Target, ribonuclease VapC from bacteria: MRAYLDSDILIWHLRGEIRALDFIRSLQDSHAYALWIGALQRAEIIFFMRPSEEADTLLFLSEFKTAPVDQVIVDEAGSLYRRWRPSHGIDINDAILAATVMRTGGTLFTLNSKHYPMPGIVVKKAW

Starting binder: RLRSLLLMSAILIQARNAFGDSKDEKARKLYKKIRRFIYSVIDSGETIDSSEVYKYVSKLLDQYGPHNGSKFSDIYKILRYFRDDADDDDDDDD

Predicted structure:
Amino acid sequence: MRAYLDSDILIWHLRGEIRALDFIRSLQDSHAYALWIGALQRAEIIFFMRPSEEADTLLFLSEFKTAPVDQVIVDEAGSLYRRWRPSHGIDINDAILAATVMRTGGTLFTLNSKHYPMPGIVVKKAW
Amino acid sequence: RLRSLLLMSAILIQARNAFGDSKDEKARKLYKKIRRFIYSVIDSGETIDSSEVYKYVSKLLDQYGPHNGSKFSDIYKILRYFRDDADDDDDDDD
Repeated sequence: MRAYLDSDILIWHLRGEIRALDFIRSLQDSHAYALWIGALQRAEIIFFMRPSEEADTLLFLSEFKTAPVDQVIVDEAGSLYRRWRPSHGIDINDAILAATVMRTGGTLFTLNSKHYPMPGIVVKKAW
Repeated sequence: RLRSLLLMSAILIQARNAFGDSKDEKARKLYKKIRRFIYSVIDSGETIDSSEVYKYVSKLLDQYGPHNGSKFSDIYKILRYFRDDADDDDDDDD
């Protein structure tokens, strides 16, 4: 089954938060999950890493498969965004990740489960 | 191997956060030594010997000096995962 990790978990790990490492290890040790990220969650890391951080960051990200974003996912995400932004303040990256998880199946892990109110995805708080 | 790669990248991340941007030149040199060792292990393509990673990185930290700060605690916690992995390979039937 796919475990999609939201960028907040990955960013905390890259900042040295051990709870994030322990959480990622728990998913690997369960043998129940393949580790995945959405394309825009990867972009949130890749766009802003310093040159001195690049090799270490890419080594960490090599543990994850990245789900592509196509037109179908974008159109579905657009519908989710218009539906849920007024009530829950979700952003475009949230909507695209939600549409990605709906499309592929799996579980979405995040620190901000309130951003994923959509029926049809399994969302869990990481800690 | 995948577990060891995650743990080795975690050592790099912790060492960078603790020492990589320090104003203390000794700390920056410590980070560079840890980084060089970890990448030499990864680049060798050989099976990772968890006990050797634990021993060598612990030696480098000890040479820097004894510290009780949270930064050292976090690095040693990751290193203990390497030690615990090695200890789980119990092959003592004589």

All structures and outcomes described here were computed, and none has been tested in the laboratory.

## Trial 1: positions 5 and 10

In the binder's first helix, leucine 5 was mutated to tyrosine and alanine 10 to glutamate. Leu5 had rested against the target's Leu59 and Glu63, and Ala10 against its Leu21. The variant ranked far lower, with no reliable bound structure. A charge beside hydrophobic Leu21 may have been costly, though the bulky tyrosine could also have contributed.

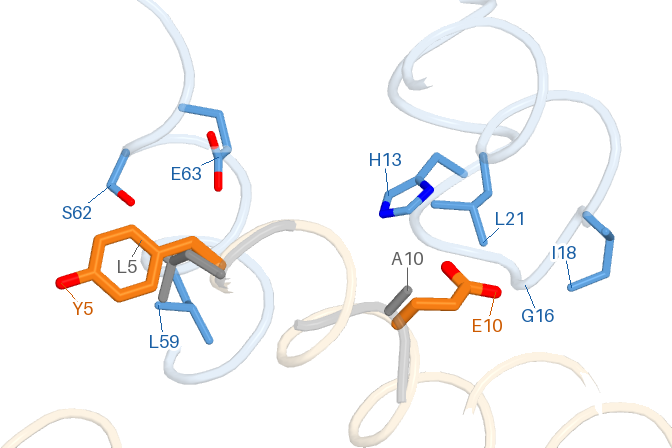
Alanine 10 to glutamate and leucine 5 to tyrosine near target Leu21, Leu59 and Glu63, with old side chains gray, new ones orange and target residues blue. The close-ups each come from a single predicted structure, whose polar contacts are dashed; only those that persist from model to model count as bonds in the text.

## Trial 2: positions 6 and 35

Leucine 6, nestled among the target's Leu21, Ile24, Arg25, Gln28, Phe60 and Glu63, became phenylalanine. In the second helix, arginine 35, salt-bridged to target Asp56, became tryptophan. Predicted binding was essentially unchanged, and neither mutation was kept. Phe6 also reached target His13, and Trp35 hydrogen-bonded to Asp56, so both apparently preserved the old roles.

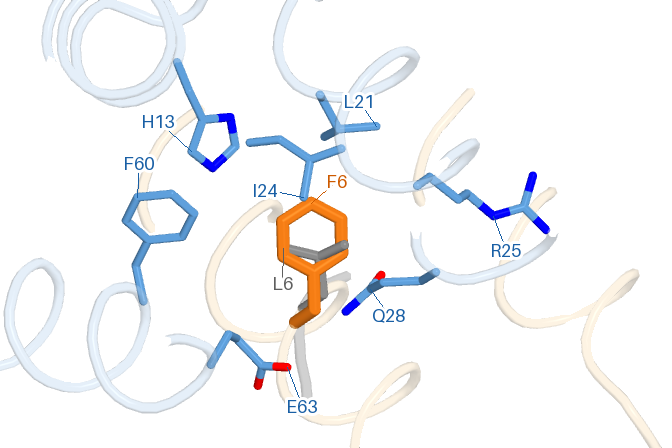
Leucine 6 to phenylalanine among target His13, Leu21, Ile24 and Phe60.

## Trial 3: positions 2, 7 and 16

Leucine 2 was changed to phenylalanine, leucine 7 to methionine and arginine 16 to lysine. Leu2 had no lasting contact, Leu7 grazed target Arg25, and Arg16 lay against target Glu53 while pairing with Asp56. The set was predicted to be tolerated but was not retained. Phe2 stayed clear of the target, and Met7 packed against its Leu21 and Arg25, perhaps offsetting the salt bridge that Lys16 gave up.

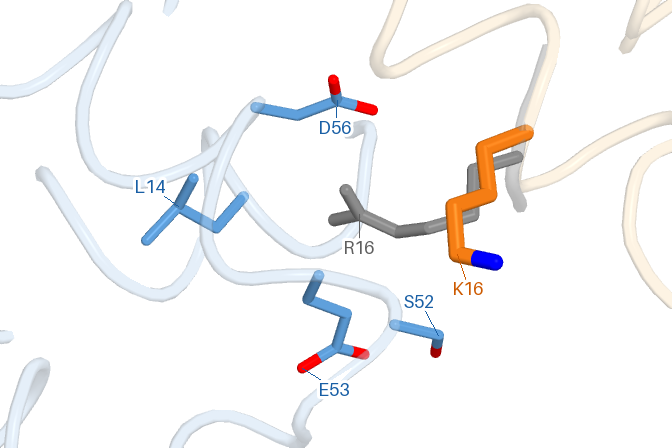
Arginine 16 to lysine beside target Glu53 and Asp56.

## Trial 4: positions 5 and 10

Leucine 5, next to target Leu59 and Glu63, became glutamate, and alanine 10, next to target Leu21, became aspartate. The calculation strongly disfavored the pair and could not place the binder with confidence. Glu5 might repel Glu63, while Asp10 would again bring a charge to a hydrophobic surface.

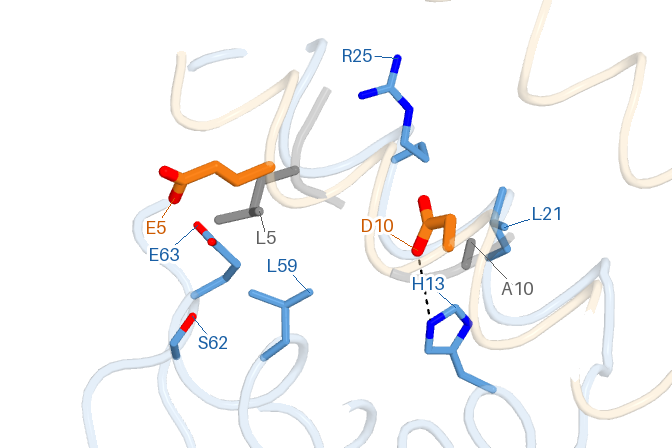
Alanine 10 to aspartate and leucine 5 to glutamate near target Leu21, Leu59 and Glu63.

## Trial 5: positions 2, 6 and 39

The mutations were leucine 2 to isoleucine, leucine 6 to asparagine and tyrosine 39 to leucine. Leu2 lay outside the interface, Leu6 filled the target pocket around Ile24 and Phe60, and Tyr39 touched target Leu59 and hydrogen-bonded to Asp56 and the Ala55 backbone. Predicted binding was greatly reduced, and no dependable complex emerged. Polar asparagine probably suited the pocket poorly, and leucine lacks tyrosine's hydrogen-bonding hydroxyl.

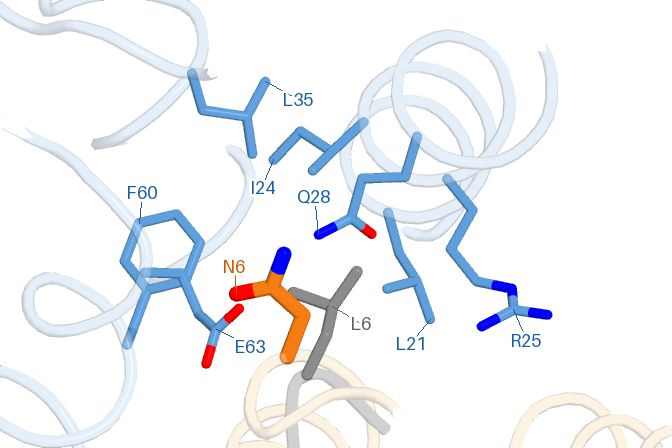
Leucine 6 to asparagine among target Leu21, Ile24 and Phe60.

## Trial 6: positions 2, 6 and 84

Leucine 2 became threonine, leucine 6 became phenylalanine and, in the fourth helix, aspartate 84 became glutamate. Only Leu6, in its pocket, had held steady contact with the target. This variant ranked higher and became the best design so far.

Thr2 brushed target Gln28 and Glu63, Phe6 extended to His13, and Glu84 formed a salt bridge with Arg25, plausibly through its longer reach. Binder Arg16 also gained a hydrogen bond to the target's Leu14 backbone. No single mutation could be credited.

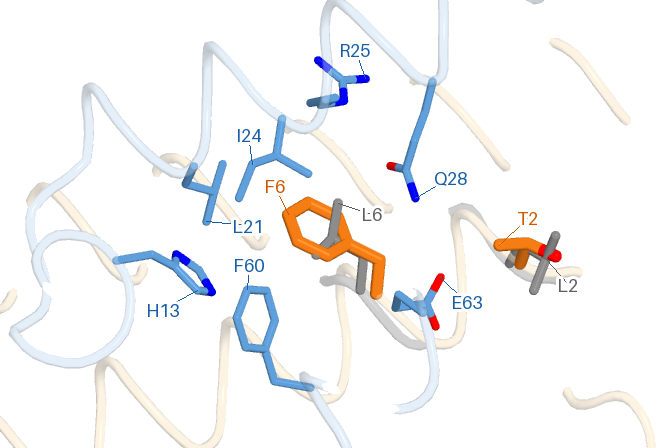
Leucine 6 to phenylalanine and leucine 2 to threonine near target His13, Gln28, Phe60 and Glu63.

## Trial 7: positions 2 and 74

Threonine 2, lightly touching target Gln28 and Glu63, was changed to alanine, and aspartate 74, against target Ile18, to asparagine. The ranking hardly moved, so both were set aside. The new residues kept the same contacts, suggesting that neither the hydroxyl at 2 nor the charge at 74 mattered much.

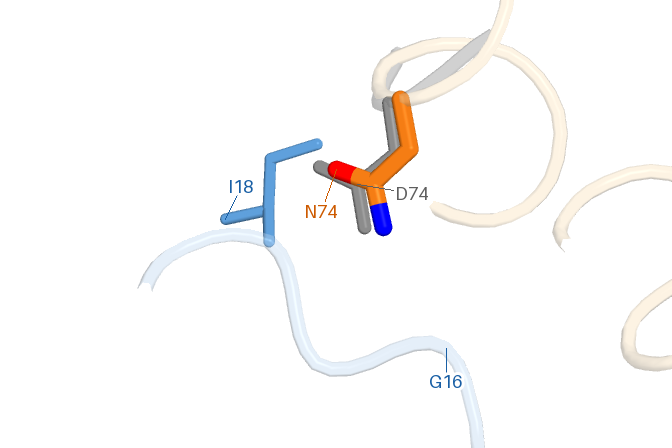
Aspartate 74 to asparagine beside target Gly16 and Ile18.

## Trial 8: positions 5, 6 and 77

Leucine 5, on target Leu59, became lysine, and phenylalanine 6, in the pocket, returned to leucine. Lysine 77, which touched target Ile18 and paired with Asp22, became tyrosine. The combination was computed to be neutral and was not adopted.

Lys5 lay along target Leu59 and Glu63 and hydrogen-bonded to Ser62, while Leu6 lost the His13 contact. Tyr77 stayed on Ile18 and hydrogen-bonded to Asp22, although binder Tyr81 lost its own bond to that aspartate. Gains and losses may have balanced.

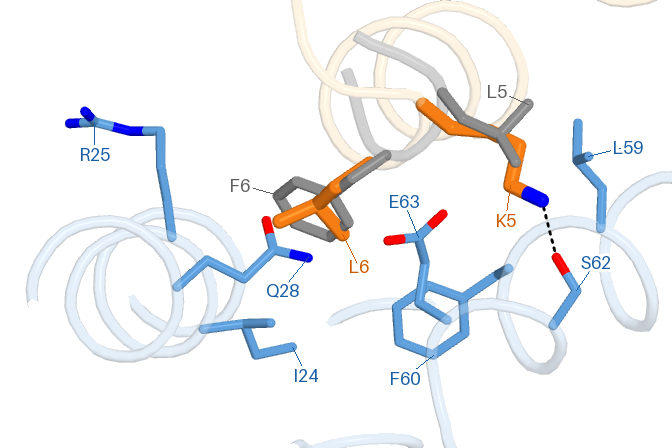
Phenylalanine 6 to leucine and leucine 5 to lysine near target Leu59, Phe60, Ser62 and Glu63.

## Trial 9: positions 5, 77 and 81

Leucine 5 was mutated to valine, lysine 77 to phenylalanine and tyrosine 81 to lysine. Leu5 had touched target Leu59, and Lys77 Ile18 and Asp22; Tyr81 had covered target Leu21 and Arg25 and hydrogen-bonded to Asp22. The changes were predicted to be very damaging. Val5 touched Glu63 instead of Leu59, neither Phe77 nor Lys81 bonded to Asp22, and Lys81 sat close to Arg25, where like charges probably repelled.

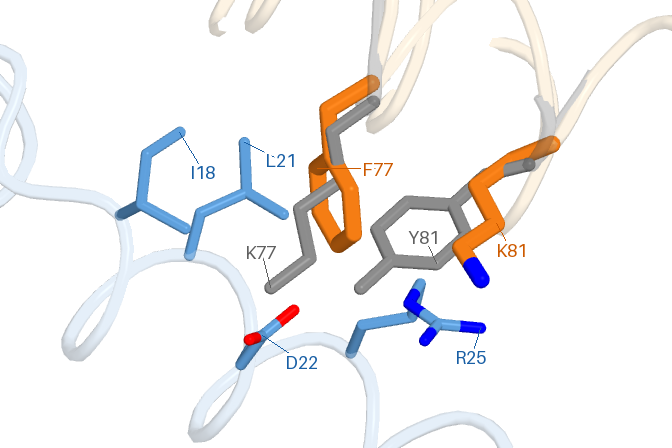
Tyrosine 81 to lysine and lysine 77 to phenylalanine facing target Ile18, Leu21, Asp22 and Arg25.

## Trial 10: positions 6 and 14

Phenylalanine 6, the pocket residue, became isoleucine, and glutamine 14, hydrogen-bonded to the target's Gly16 backbone, became lysine. The design ranked much lower. Lys14 kept that bond, but Ile6 lost target His13, Leu21 and Arg25, and binder Arg3 came close to the like-charged Arg25. Since leucine had been tolerated, isoleucine's branching near the backbone may have fitted poorly, though Lys14 could share responsibility.

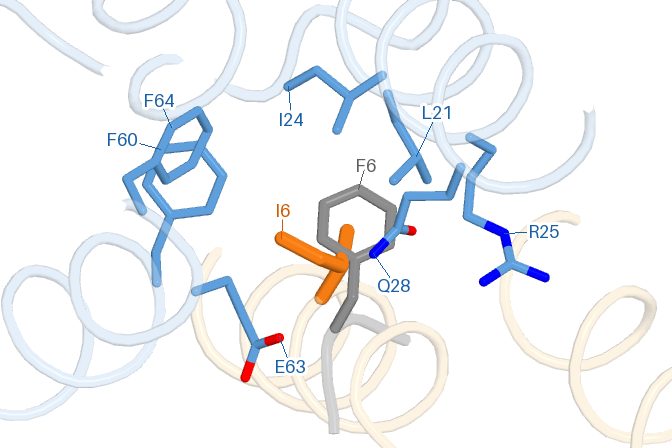
Phenylalanine 6 to isoleucine among target Leu21, Ile24, Arg25 and Phe60.

## Trial 11: positions 6, 7 and 16

Phenylalanine 6 was changed to alanine, leucine 7 to glutamine and arginine 16 to proline. Phe6 had filled the pocket, Leu7 had skimmed target Arg25, and Arg16 had engaged target Leu14, Glu53 and Asp56. The result was computed to be highly unfavorable, with no trustworthy binding position. Alanine would leave the pocket largely empty, and proline could distort the first helix.

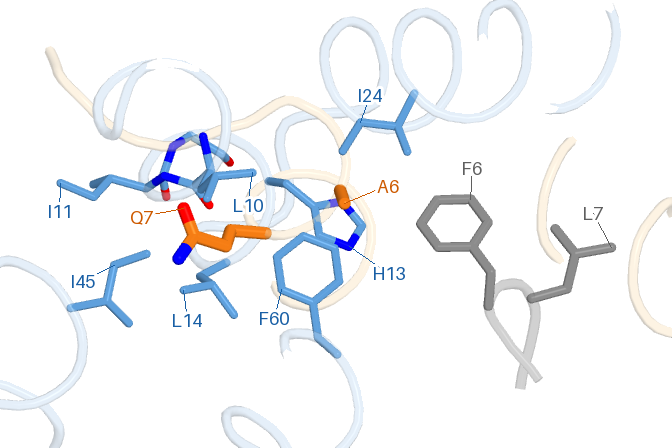
Phenylalanine 6 to alanine and leucine 7 to glutamine, laid onto the earlier design's pose, with target His13, Ile24 and Phe60.

## Trial 12: positions 12, 77 and 78

Leucine 12 became asparagine, lysine 77 glycine and isoleucine 78 lysine. Leu12 had grazed target Asp56 and Leu59, Lys77 had met Ile18 and Asp22, and Ile78 had rested on Ile18 and Leu21. Predicted binding fell sharply, and the binder's placement became uncertain. Glycine offers Asp22 no side chain and tends to loosen helices, while Lys78 would put a charge against hydrophobic residues; either might explain the drop.

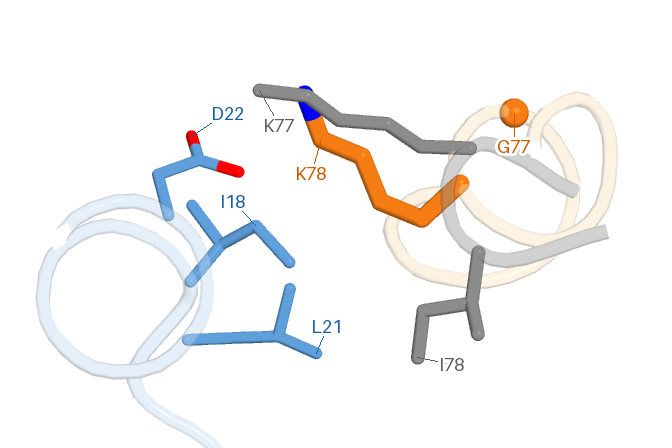
Isoleucine 78 to lysine and lysine 77 to glycine near target Ile18, Leu21 and Asp22.

## Trial 13: positions 77 and 81

Lysine 77 was mutated to leucine and tyrosine 81 to alanine. Together the old residues had spanned target Ile18, Leu21, Asp22 and Arg25. This pair was heavily disfavored by the calculation. Leu77 made no stable contact and Ala81 only brushed Arg25, so the fourth helix probably lost much of its hold.

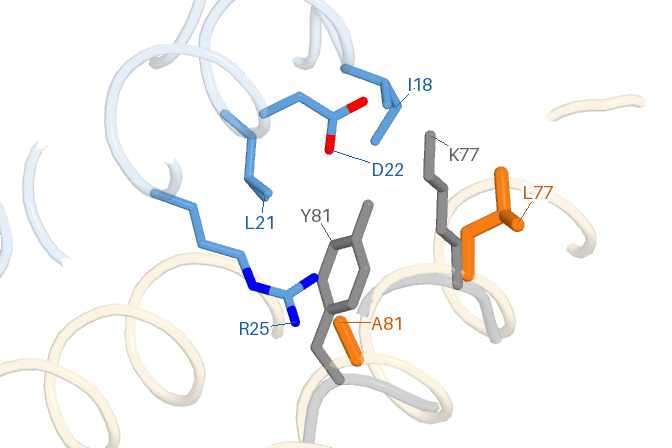
Tyrosine 81 to alanine and lysine 77 to leucine opposite target Ile18, Leu21, Asp22 and Arg25.

## Trial 14: positions 12 and 77

Leucine 12, in slight contact with target Asp56 and Leu59, became isoleucine. Lysine 77, on target Ile18 and salt-bridged to Asp22, became histidine. Predicted binding improved, and both mutations joined the best design so far.

Ile12 settled against Asp56, while His77 packed against Ile18 and Asp22 and hydrogen-bonded to the latter. A compact polar ring plausibly suits these adjoining hydrophobic and acidic residues, but the gain could have come from either mutation.

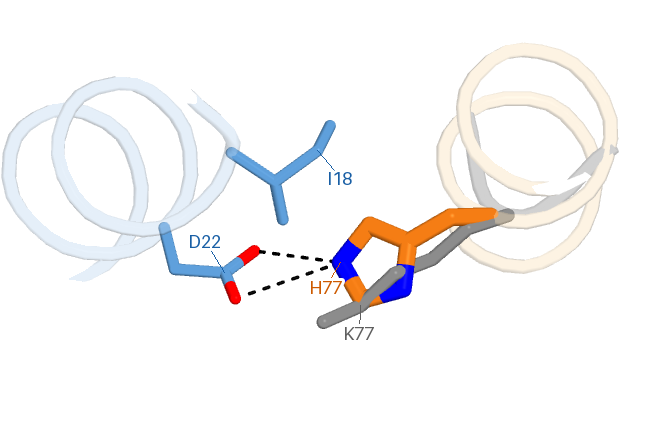
Lysine 77 to histidine beside target Ile18 and Asp22.

## Trial 15: positions 2 and 35

Threonine 2, at the edge of target Gln28 and Glu63, was changed to alanine, and arginine 35, paired with target Asp56, to methionine. The variant ranked lower. Ala2 kept its faint contacts, whereas Met35 had no steady partner. Because Ala2 had been tolerated earlier, as had a hydrogen-bonding tryptophan at 35, losing the polar link to Asp56 was the likelier cause.

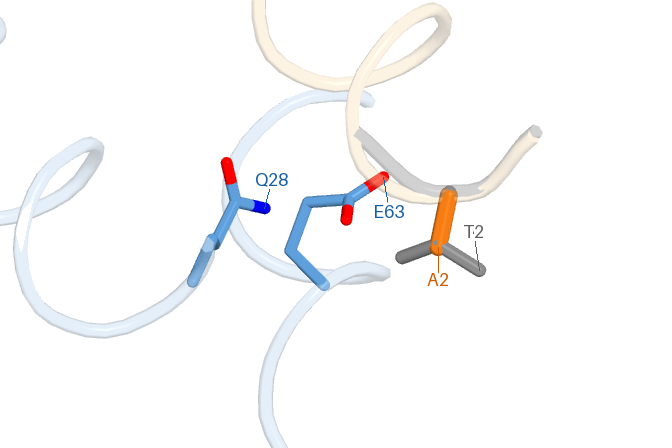
Threonine 2 to alanine near target Gln28 and Glu63.

## Trial 16: positions 3, 13 and 16

Arginine 3 became asparagine, isoleucine 13 arginine and arginine 16 lysine. Arg3 had touched target Arg25 and Gln28 and hydrogen-bonded to His31, Ile13 had packed against His13, Leu14 and Phe60, and Arg16 had paired with Asp56. The set was computed to be unfavorable.

Arg13 formed a salt bridge with target Asp56 and hydrogen bonds to Leu14, Glu53 and Thr57, but left His13 and Phe60. Asn3 only grazed Arg25, and Lys16 approached the target's like-charged Arg50. The new polar bonds apparently could not repay these costs.

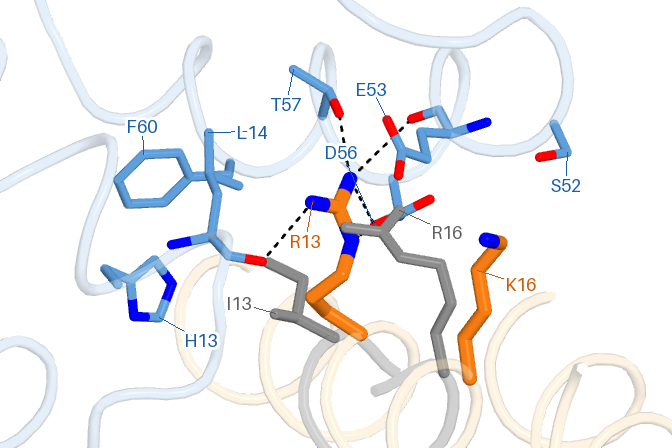
Isoleucine 13 to arginine and arginine 16 to lysine near target Leu14, Glu53, Asp56 and Phe60.

## Trial 17: positions 39 and 81

Tyrosine 39, on target Asp56 and Leu59, was mutated to aspartate, and tyrosine 81, on target Leu21, Asp22 and Arg25, to proline. The mutations were predicted to be severely damaging. Asp39 lost steady contact and may have been repelled by Asp56. Pro81 scarcely reached Arg25 and could have disturbed its helix.

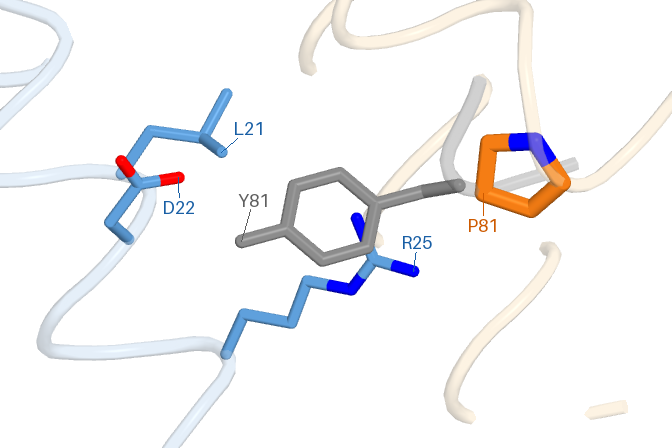
Tyrosine 81 to proline facing target Leu21, Asp22 and Arg25.

## The final design and what the predictions favor

The best design overall came from trial 14 and ranked far higher than the start, with a confidently predicted interface. It carried leucine 2 to threonine, leucine 6 to phenylalanine, leucine 12 to isoleucine, lysine 77 to histidine and aspartate 84 to glutamate. In this model, binder Asp85 rather than Glu84 paired with target Arg25.

Final binder: RTRSLFLMSAIIIQARNAFGDSKDEKARKLYKKIRRFIYSVIDSGETIDSSEVYKYVSKLLDQYGPHNGSKFSDIYHILRYFREDADDDDDDDD

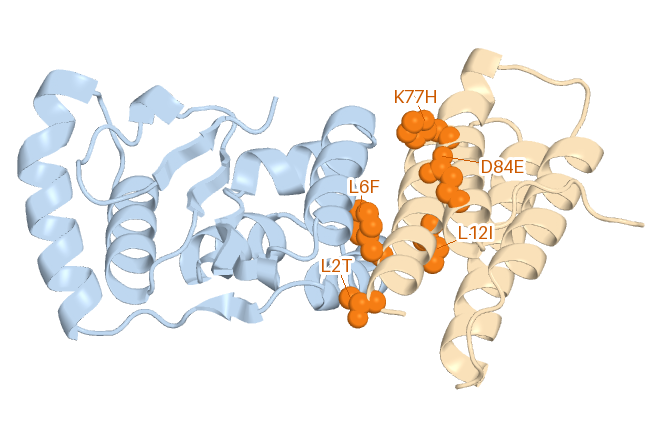
The final complex, with the target pale blue, the binder pale orange and side chains that differ from the start as orange spheres.

Although no mutation was tested alone, the predictions favor phenylalanine or leucine at binder position 6, in the pocket lined by target Leu21, Ile24 and Phe60. They also favor nonpolar residues at 10 and 78 against target Leu21, and at 13 against Leu14 and Phe60. The target's acidic residues appear to want hydrogen-bond donors: binder Arg35 and Tyr39 for Asp56, and His77 and Tyr81 for Asp22. Positions 2 and 74 seem more permissive.

The calculations argue against small or polar residues or isoleucine at 6, acidic residues at 5, 10 or 39, and proline or glycine in the contacting helices. They also discourage replacing either interface tyrosine at 39 or 81, or bringing more positive charge close to target Arg25 or Arg50.